Engineer: The target is a bacterial outer membrane protein beta-barrel domain-containing protein: MMTRAPLALALLALLASADPAGAQAKPRPRPAPQSRSIQIGGYAMFGQFNFAAIDTFDAVLGRTSGPIFGGGATVGLPFGGLFVDIGAWRFKQDGERVIVVNNEVFPLGIPLTVTIIPVEYTAGWKFLRGRSRLVPYVGAGMTSFGYKETSTFAGAGEDVEDRFNGYHVMGGIEFKVMRWLGVGGEFAWTTIPDSIGTGGVSETFNETDLGGTSFRARITIGR

The starting binder is this nanobody: QVQLQESGGGLVQPGGSLRLSCAASGLTFSDYYASWYRQAPGKERELVATTNRSGGNTQYADSVKGRFTISRDNAKNTVSLQMNSLKPEDTAVYYCNLFERPGIDGPEYWGQGTQVTVSS

Co-folded model of the target and the binder:
């Protein structure tokens, strides 16, 4: 089986080689500062994360999704539409510990808070950068999930705290309201394989991936 | 080879008392939270009481607060449920349960149960 790293590099190379539609006989005008300089932006984002481990988190949280908030930095490189991005966001929801017996879920009445803080490292391609106020983009990269389960019932050192690694792909559209201000929306698909499923609720439901999908709105400041 | 053995059940008159005990073997007992569940005929299994590793934090179902006390002795690998002021609605099979910590993963174990009957 192929490793995930070669697939991710191939996807990034494919994205970097993509060119917007439109046959033209001469080179397009380079955007003045963007084609020859590094462009830096900071952003805030908010949206919704949806678990792949639907049955596990429905049992524990009574829901399979929730709001997320975060932010990051994006850097446009002086090579056409190429960009790199680092971002982080937070999901936090309350629920309760459960026990599973014979595939039935029994609540323990012990409060539980699930907190997930992903850090995303993305490279990708912005289409029509410097030529349009509407800038579609795609990207892919690596994701590091900080995962924490806490409880007011727990004693010192009894909380769950782990970090898991995986991958994501994303796509979105940015609208340049002004040269220093953009707004946009994006979708991401994240896989965090083999992060759960070794016991308890997640093993009973045979769910092993802590990842999922998300929709995010962004507000970006910078050039 | 984890084994949980409940004892102390039986027949008692309303207003009486019983003390249930659960002895654990095949594991490091002090690494586990402990709880008691009960199940009456035709009803779902319900939580009665839970305690953390040290016994310092406890939680009780509303229907048993003030009447039942959960305690543990980590030196003897036992968890107990002192049941006072028993009522006919307390009639059920009582189960001992151990689980490693609050979380969605990790081992958990159940005993076979002990019958408690409260009737005149």
């Amino acid at each position: 089986m192929m490793t995930r790293a070669p697939l991710a590099l191939a996807l990034l190379a494919l994205l970097a080689s993509a060119d917007p539609a439109g046959a033209q006989a001469k080179p397009r005008p380079r955007p003045a500062p963007q084609s020859r300089s590094i462009q830096i932006g900071g952003y805030a984002m908010f949206g919704q994360f949806n678990f792949a481990a639907i049955d596990t988190f429905d049992a524990v949280l009574g829901r399979t999704s929730g709001p997320i908030f975060g932010g990051g930095a994006t850097v446009g490189l002086p090579f056409g539409g190429l960009f790199v991005d680092i971002g982080a966001w937070r999901f936090k929801q309350d629920g309760e510990r459960v026990i599973v017996v014979n595939n039935e879920v029994f609540p323990l009445g012990i409060p539980l808070t699930v907190t997930i803080i992903p850090v995303e490292y993305t490279a990708g391609w912005k289409f029509l950068r410097g030529r349009s106020r509407l800038v579609p983009y795609v990207g892919a990269g690596m994701t590091s999930f900080g995962y924490k389960e806490t409880s007011t019932f727990a004693g010192a050192g009894e909380d769950v705290e782990d970090r898991f690694n995986g991958y994501h792909v994303m796509g979105g559209i940015e609208f340049k309201v002004m040269r220093w201000l953009g707004v946009g929306g994006e979708f991401a698909w994240t896989t965090i394989p083999d992060s759960i499923g070794t016991g308890g609720v997640s093993e009973t439901f045979n769910e092993t991936d802590l990842g999922g999908t998300s929709f995010r709105a962004r507000i970006t400041i910078g050039r | 080879q984890v084994q949980l053995q409940e004892s102390g059940g039986g027949l008692v008159q309303p207003g009486g008392s019983l003390r249930l005990s659960c002895a654990a073997s095949g594991l490091t007992f002090s690494d586990y939270y402990a709880s008691w569940y009960r199940q009456a005929p035709g009803k779902e299994r319900e939580l009665v009481a839970t305690t953390n590793r040290s016994g310092g934090n406890t939680q009780y179902a509303d229907s048993v607060k003030g009447r039942f006390t959960i305690s543990r002795d980590n030196a003897k690998n036992t968890v107990s449920l002192q049941m006072n002021s028993l009522k006919p609605e307390d009639t059920a099979v009582y189960y001992c349960n151990l689980f490693e910590r609050p979380g969605i993963d990790g081992p958990e174990y159940w005993g076979q149960g002990t019958q408690v009957t409260v009737s005149s």

How does it sit?

Analyst: None of these binders has been made or tested, so all structures and outcomes are predictions. Numbering runs sequentially along each chain, with no antibody scheme. In the binder's CDR3, I104 nestles among target T56, F57, V60 and I196, D105 hydrogen-bonds to the loop around target T198, and E108 forms a salt bridge with target R97. CDR1 and CDR2 gather around target F153 and E158.

Engineer: What happens with N57L in CDR2 and G106P in CDR3?

Analyst: The pair is predicted to impair binding. Originally, N57 hydrogen-bonds to the backbone of target F153, and G106 to that of target G200. Leucine lacks a polar side chain and proline a backbone NH, so either could break a bond, but the candidate cannot be placed reliably.

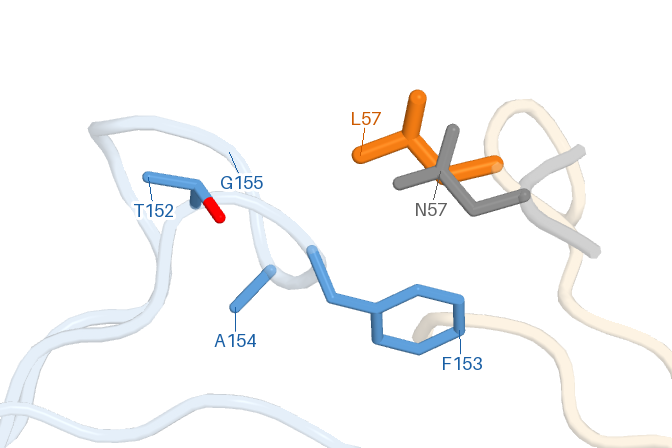
N57L is shown near target F153 and A154, with the old side chain gray, the new one orange and target residues blue. These views use one predicted model apiece and draw its polar contacts as dashes; a bond that most other predictions lack is treated as absent in the text.

Engineer: And Y33N in CDR1 with Q59W in CDR2?

Analyst: The calculation disfavors them. Y33 lies against target F153 and hydrogen-bonds to target E158, while Q59 bonds to the backbone of target G109. The new contacts are uncertain; losing one ring or accommodating a larger one elsewhere might be responsible.

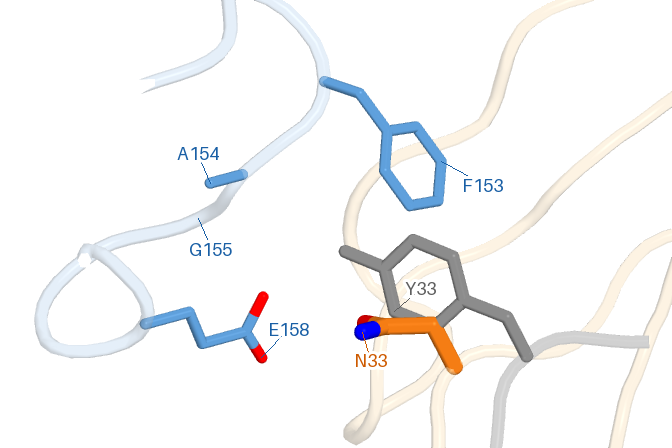
Y33N is shown beside target F153 and E158.

Engineer: How about Y33K with G103S in CDR3?

Analyst: The modelled interface deteriorates, leaving no dependable arrangement to inspect. Lysine replaces the ring that meets target F153, and serine adds bulk where the binder's backbone bonds to target R97. Either could matter.

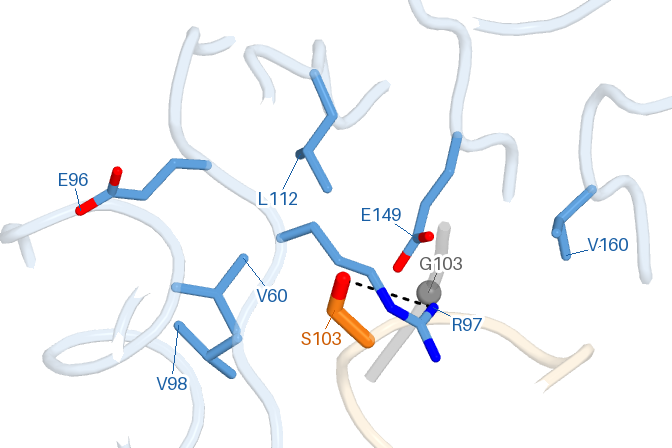
G103S is shown among target R97, V98 and E149.

Engineer: What do D105Y and E108R do in CDR3?

Analyst: They are predicted to impair binding severely. D105 hydrogen-bonds to target G197, T198 and S202, and E108 pairs with target R97. Tyrosine probably cannot reproduce that network, and arginine may repel R97, though the candidate's position is unresolved. The starting design remains the best so far.

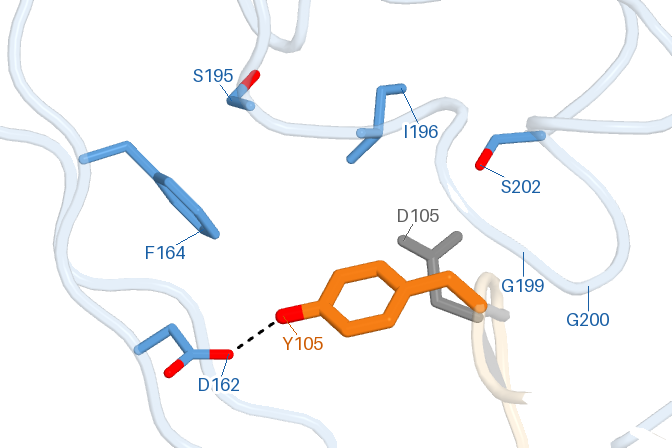
D105Y is shown near target I196, G199 and S202.

Engineer: What about F99A alone, in CDR3?

Analyst: It is predicted to improve binding and is carried forward. Phenylalanine rests against target I99, L108 and I110, whereas alanine only grazes I99. Binder R53 and S54 gain backbone hydrogen bonds to target E158, while Y33 loses its hold there. Removing the bulky ring may let the loops settle differently, outweighing the lost hydrophobic contact.

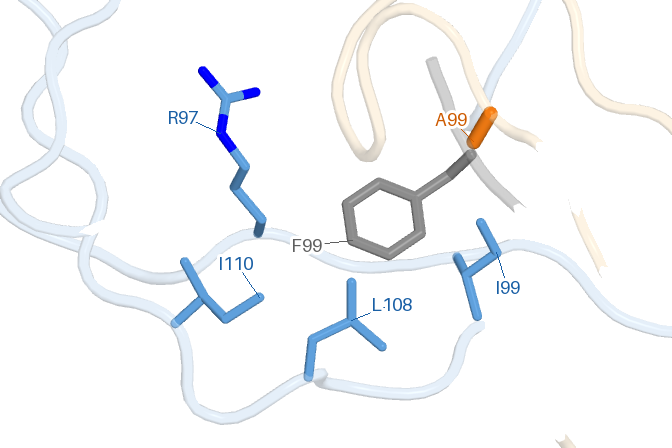
F99A is shown with target R97, I99, L108 and I110.

Engineer: On that design, how do R101D and G106D fare in CDR3?

Analyst: They are strongly disfavored by the calculation. In the best design so far, R101 forms a salt bridge with target E149, and G106 bonds to the backbone of target G200. No trustworthy placement emerges, but aspartate could repel E149 from the first position or crowd the target loop from the second.

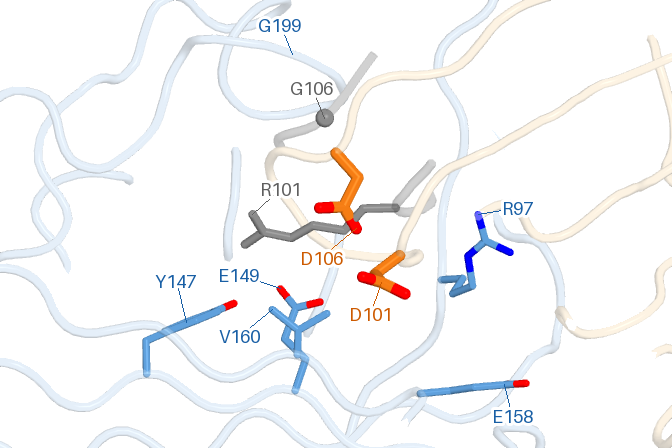
R101D and G106D are shown with target E149, E158, V160 and G199.

Engineer: And R53A in CDR2?

Analyst: Predicted binding is essentially unchanged, so the change is not kept. Alanine retains both the contact and the backbone hydrogen bond with target E158, suggesting that arginine's charge adds little here.

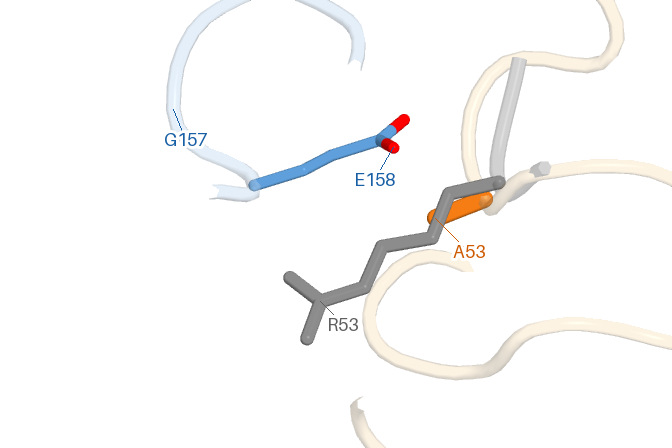
R53A is shown beside target G157 and E158.

Engineer: What comes of G56S in CDR2 with P102L in CDR3?

Analyst: The modelled interface improves, and both changes stay. Position 56 has no lasting target contact either way. Proline at 102 touches target R97 and L108, whereas leucine meets target F153, a suitable hydrophobic partner. Binder Y33 also regains target E158, and I104 reaches target Y147. The new contact is suggestive, but neither change is isolated.

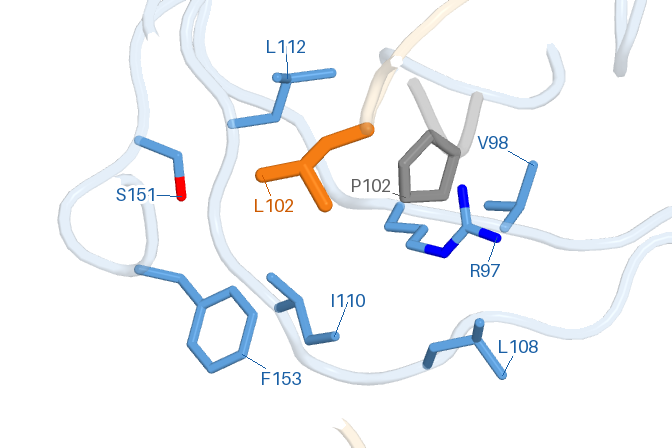
P102L is shown with target R97, L108 and F153.

Engineer: What does D105G do by itself?

Analyst: It is predicted to impair binding sharply. Aspartate hydrogen-bonds to the backbone of target G197, T198 and G199 and to the T198 and S202 side chains. Glycine merely brushes that loop, and binder R101 loses its salt bridge too. The carboxylate appears to anchor CDR3 by accepting bonds from backbone amides and hydroxyls.

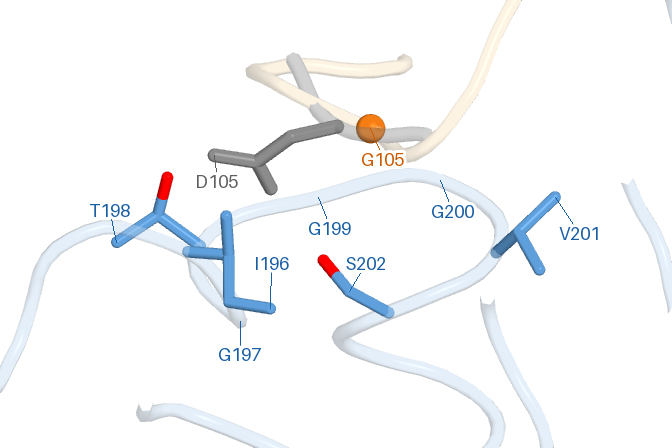
D105G is shown against the target stretch from I196 to S202.

Engineer: Suppose R53A comes with E100G in CDR3?

Analyst: The calculation favors this candidate, making it the best design so far. A53 preserves arginine's contacts with target E158. E100 has no consistent partner, but G100 bonds through its backbone to target R97, and binder N52 replaces Y33 in bonding to target E158. Since R53A alone is neutral on an earlier design, E100G is the likelier contributor, perhaps through a shift in the CDR3 backbone.

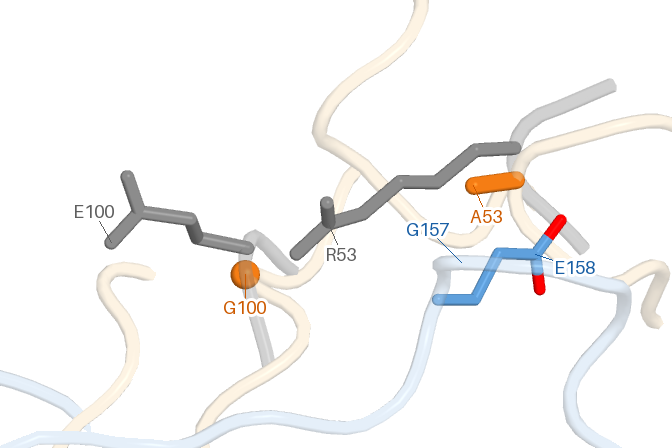
R53A and E100G are shown with target G157 and E158.

Engineer: How does G103R fare in CDR3?

Analyst: The modelled interface deteriorates greatly. The backbone bond to target E149 survives, but arginine presses against target R97, bringing positive charges together. Binder G100 and R101 both lose their backbone bonds to R97, consistent with repulsion and crowding.

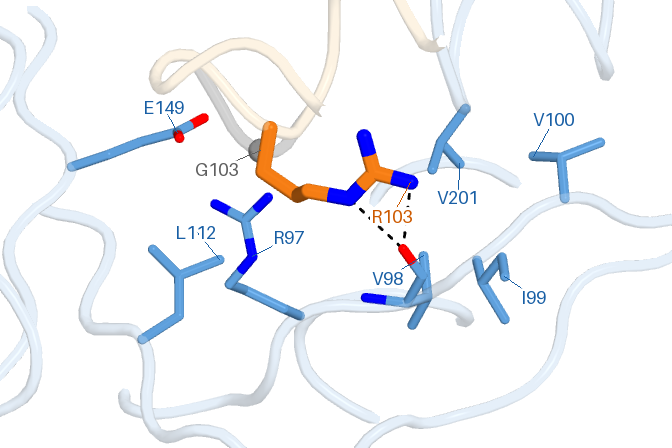
G103R is shown near target R97 and E149.

Engineer: And A99Q with L102H, in the same loop?

Analyst: Together they are predicted to improve binding, and both are retained. Alanine hardly reaches target R97, while glutamine hydrogen-bonds to it and to the backbone of target V98. Leucine by now lies against target Y147, E149 and V160; histidine keeps V160 and adds a hydrogen bond to target D162. Both seem to suit their polar neighbors, though their contributions cannot be separated.

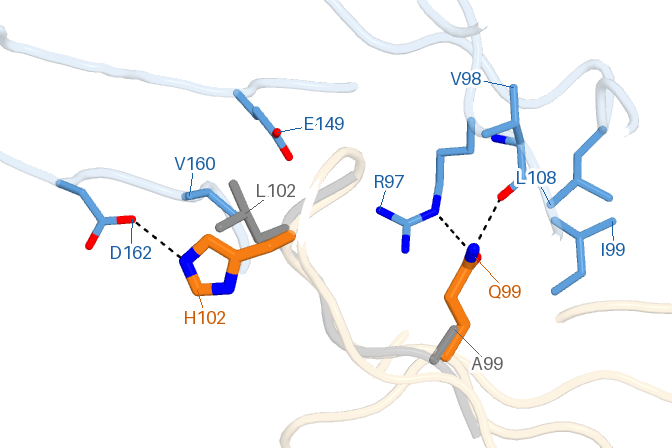
A99Q and L102H are shown with target R97, V98, V160 and D162.

Engineer: What about S56P in CDR2 with D105G?

Analyst: That candidate is disfavored by the calculation. Proline loses serine's faint contact with target G155. Glycine makes a backbone bond to target G199 but gives up aspartate's wider network. The earlier D105G result points to that loss, without clearing proline.

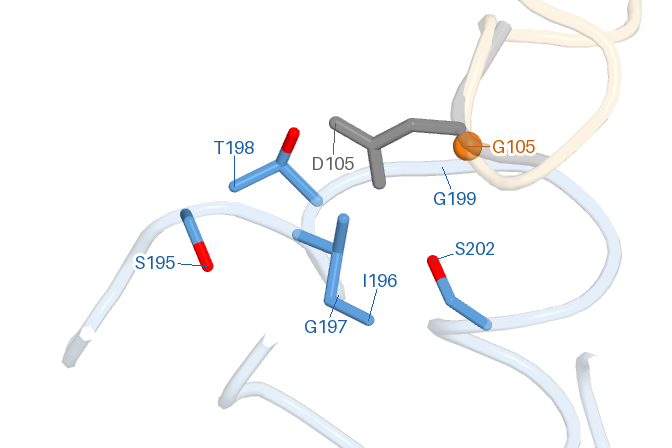
D105G is shown near target G197, T198, G199 and S202.

Engineer: What follows from T51G in CDR2?

Analyst: It is predicted to impair binding. Both residues only skim target F153, so their own contacts do not explain this. Elsewhere, binder R101 loses a bond to target E158, and E108 lets go of target V100. Threonine may help support the binder's shape.

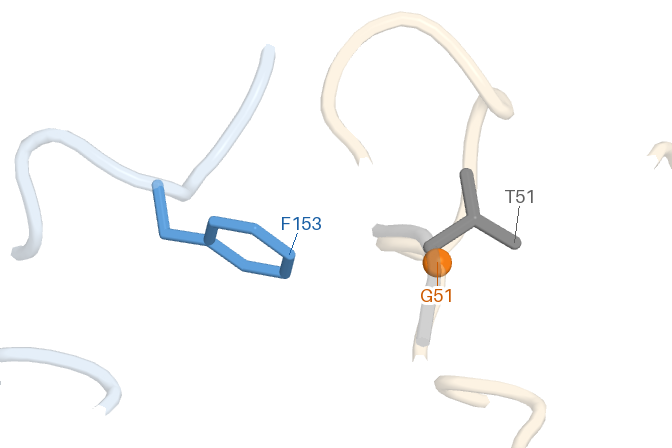
T51G is shown beside target F153.

Engineer: And Y33R in CDR1?

Analyst: Here the modelled interface deteriorates. Arginine touches target R97 and F153, as tyrosine does, but puts a positive charge beside R97. A neutral aromatic ring seems better suited, which also fits the asparagine and lysine candidates.

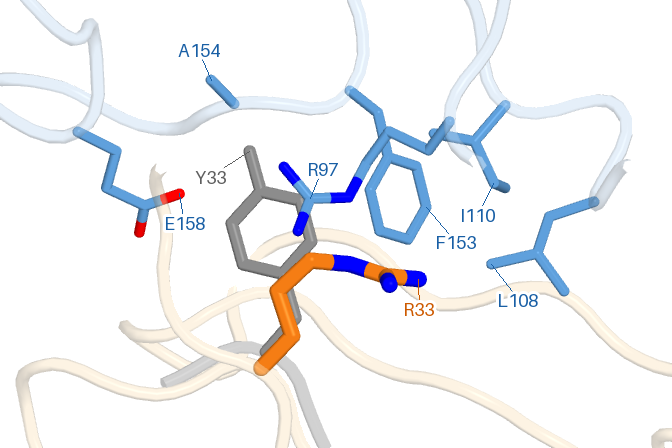
Y33R is shown with target R97, F153 and E158.

Engineer: What about A53V in CDR2 with G100D in CDR3?

Analyst: The calculation is about indifferent, so neither is adopted. Valine still touches target E158 but lacks alanine's backbone bond, while aspartate keeps glycine's backbone bond to target R97. The earlier gain with E100G is therefore unlikely to come simply from removing a negative charge.

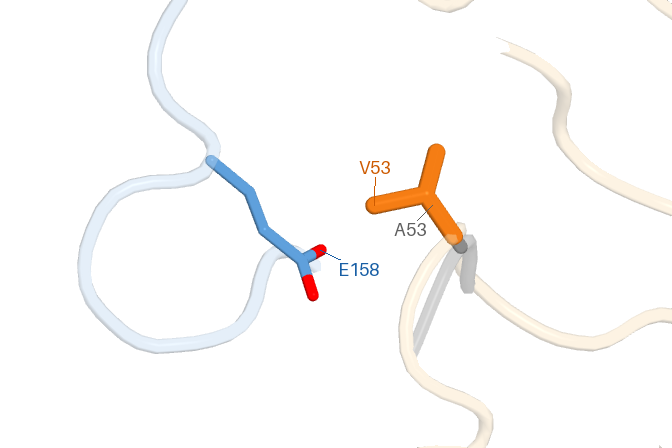
A53V is shown beside target E158.

Engineer: Which design is best overall?

Analyst: The one carrying R53A, G56S, F99Q, E100G and P102H relative to the start. It is predicted to bind far better, and its interface is modelled with confidence: QVQLQESGGGLVQPGGSLRLSCAASGLTFSDYYASWYRQAPGKERELVATTNASGSNTQYADSVKGRFTISRDNAKNTVSLQMNSLKPEDTAVYYCNLQGRHGIDGPEYWGQGTQVTVSS

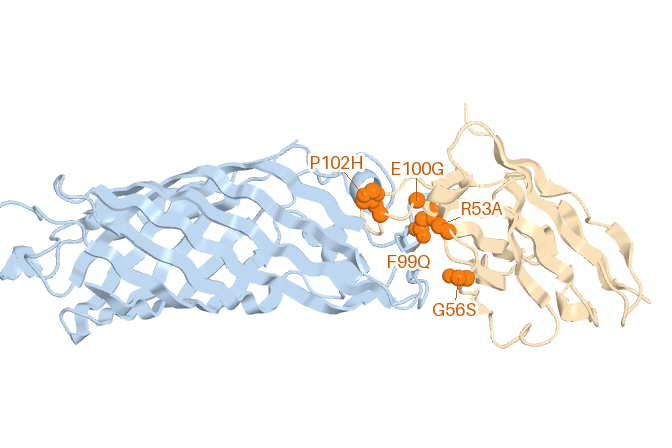
The final complex is shown with the target pale blue, the binder pale orange and side chains that differ from the start as orange spheres.

Engineer: What does this target want from a binder?

Analyst: The predictions favor aspartate at binder position 105, bonding into the target loop from G197 to S202. Beside it, I104 fills a hydrophobic patch, although no change probes it. They favor tyrosine at 33 against target R97 and F153, threonine at 51, and glycine at 103. Glutamine at 99 and histidine at 102 are favored as a pair, offering hydrogen bonds to target R97, V98 and D162. Positions 53 and 100 bond through their backbones and tolerate some variety.

The changes to avoid are removing the carboxylate at 105, putting phenylalanine at 99, and bringing positive charge close to target R97. Replacing binder R101 or G106 also looks risky in the predictions, though that evidence comes only from paired changes.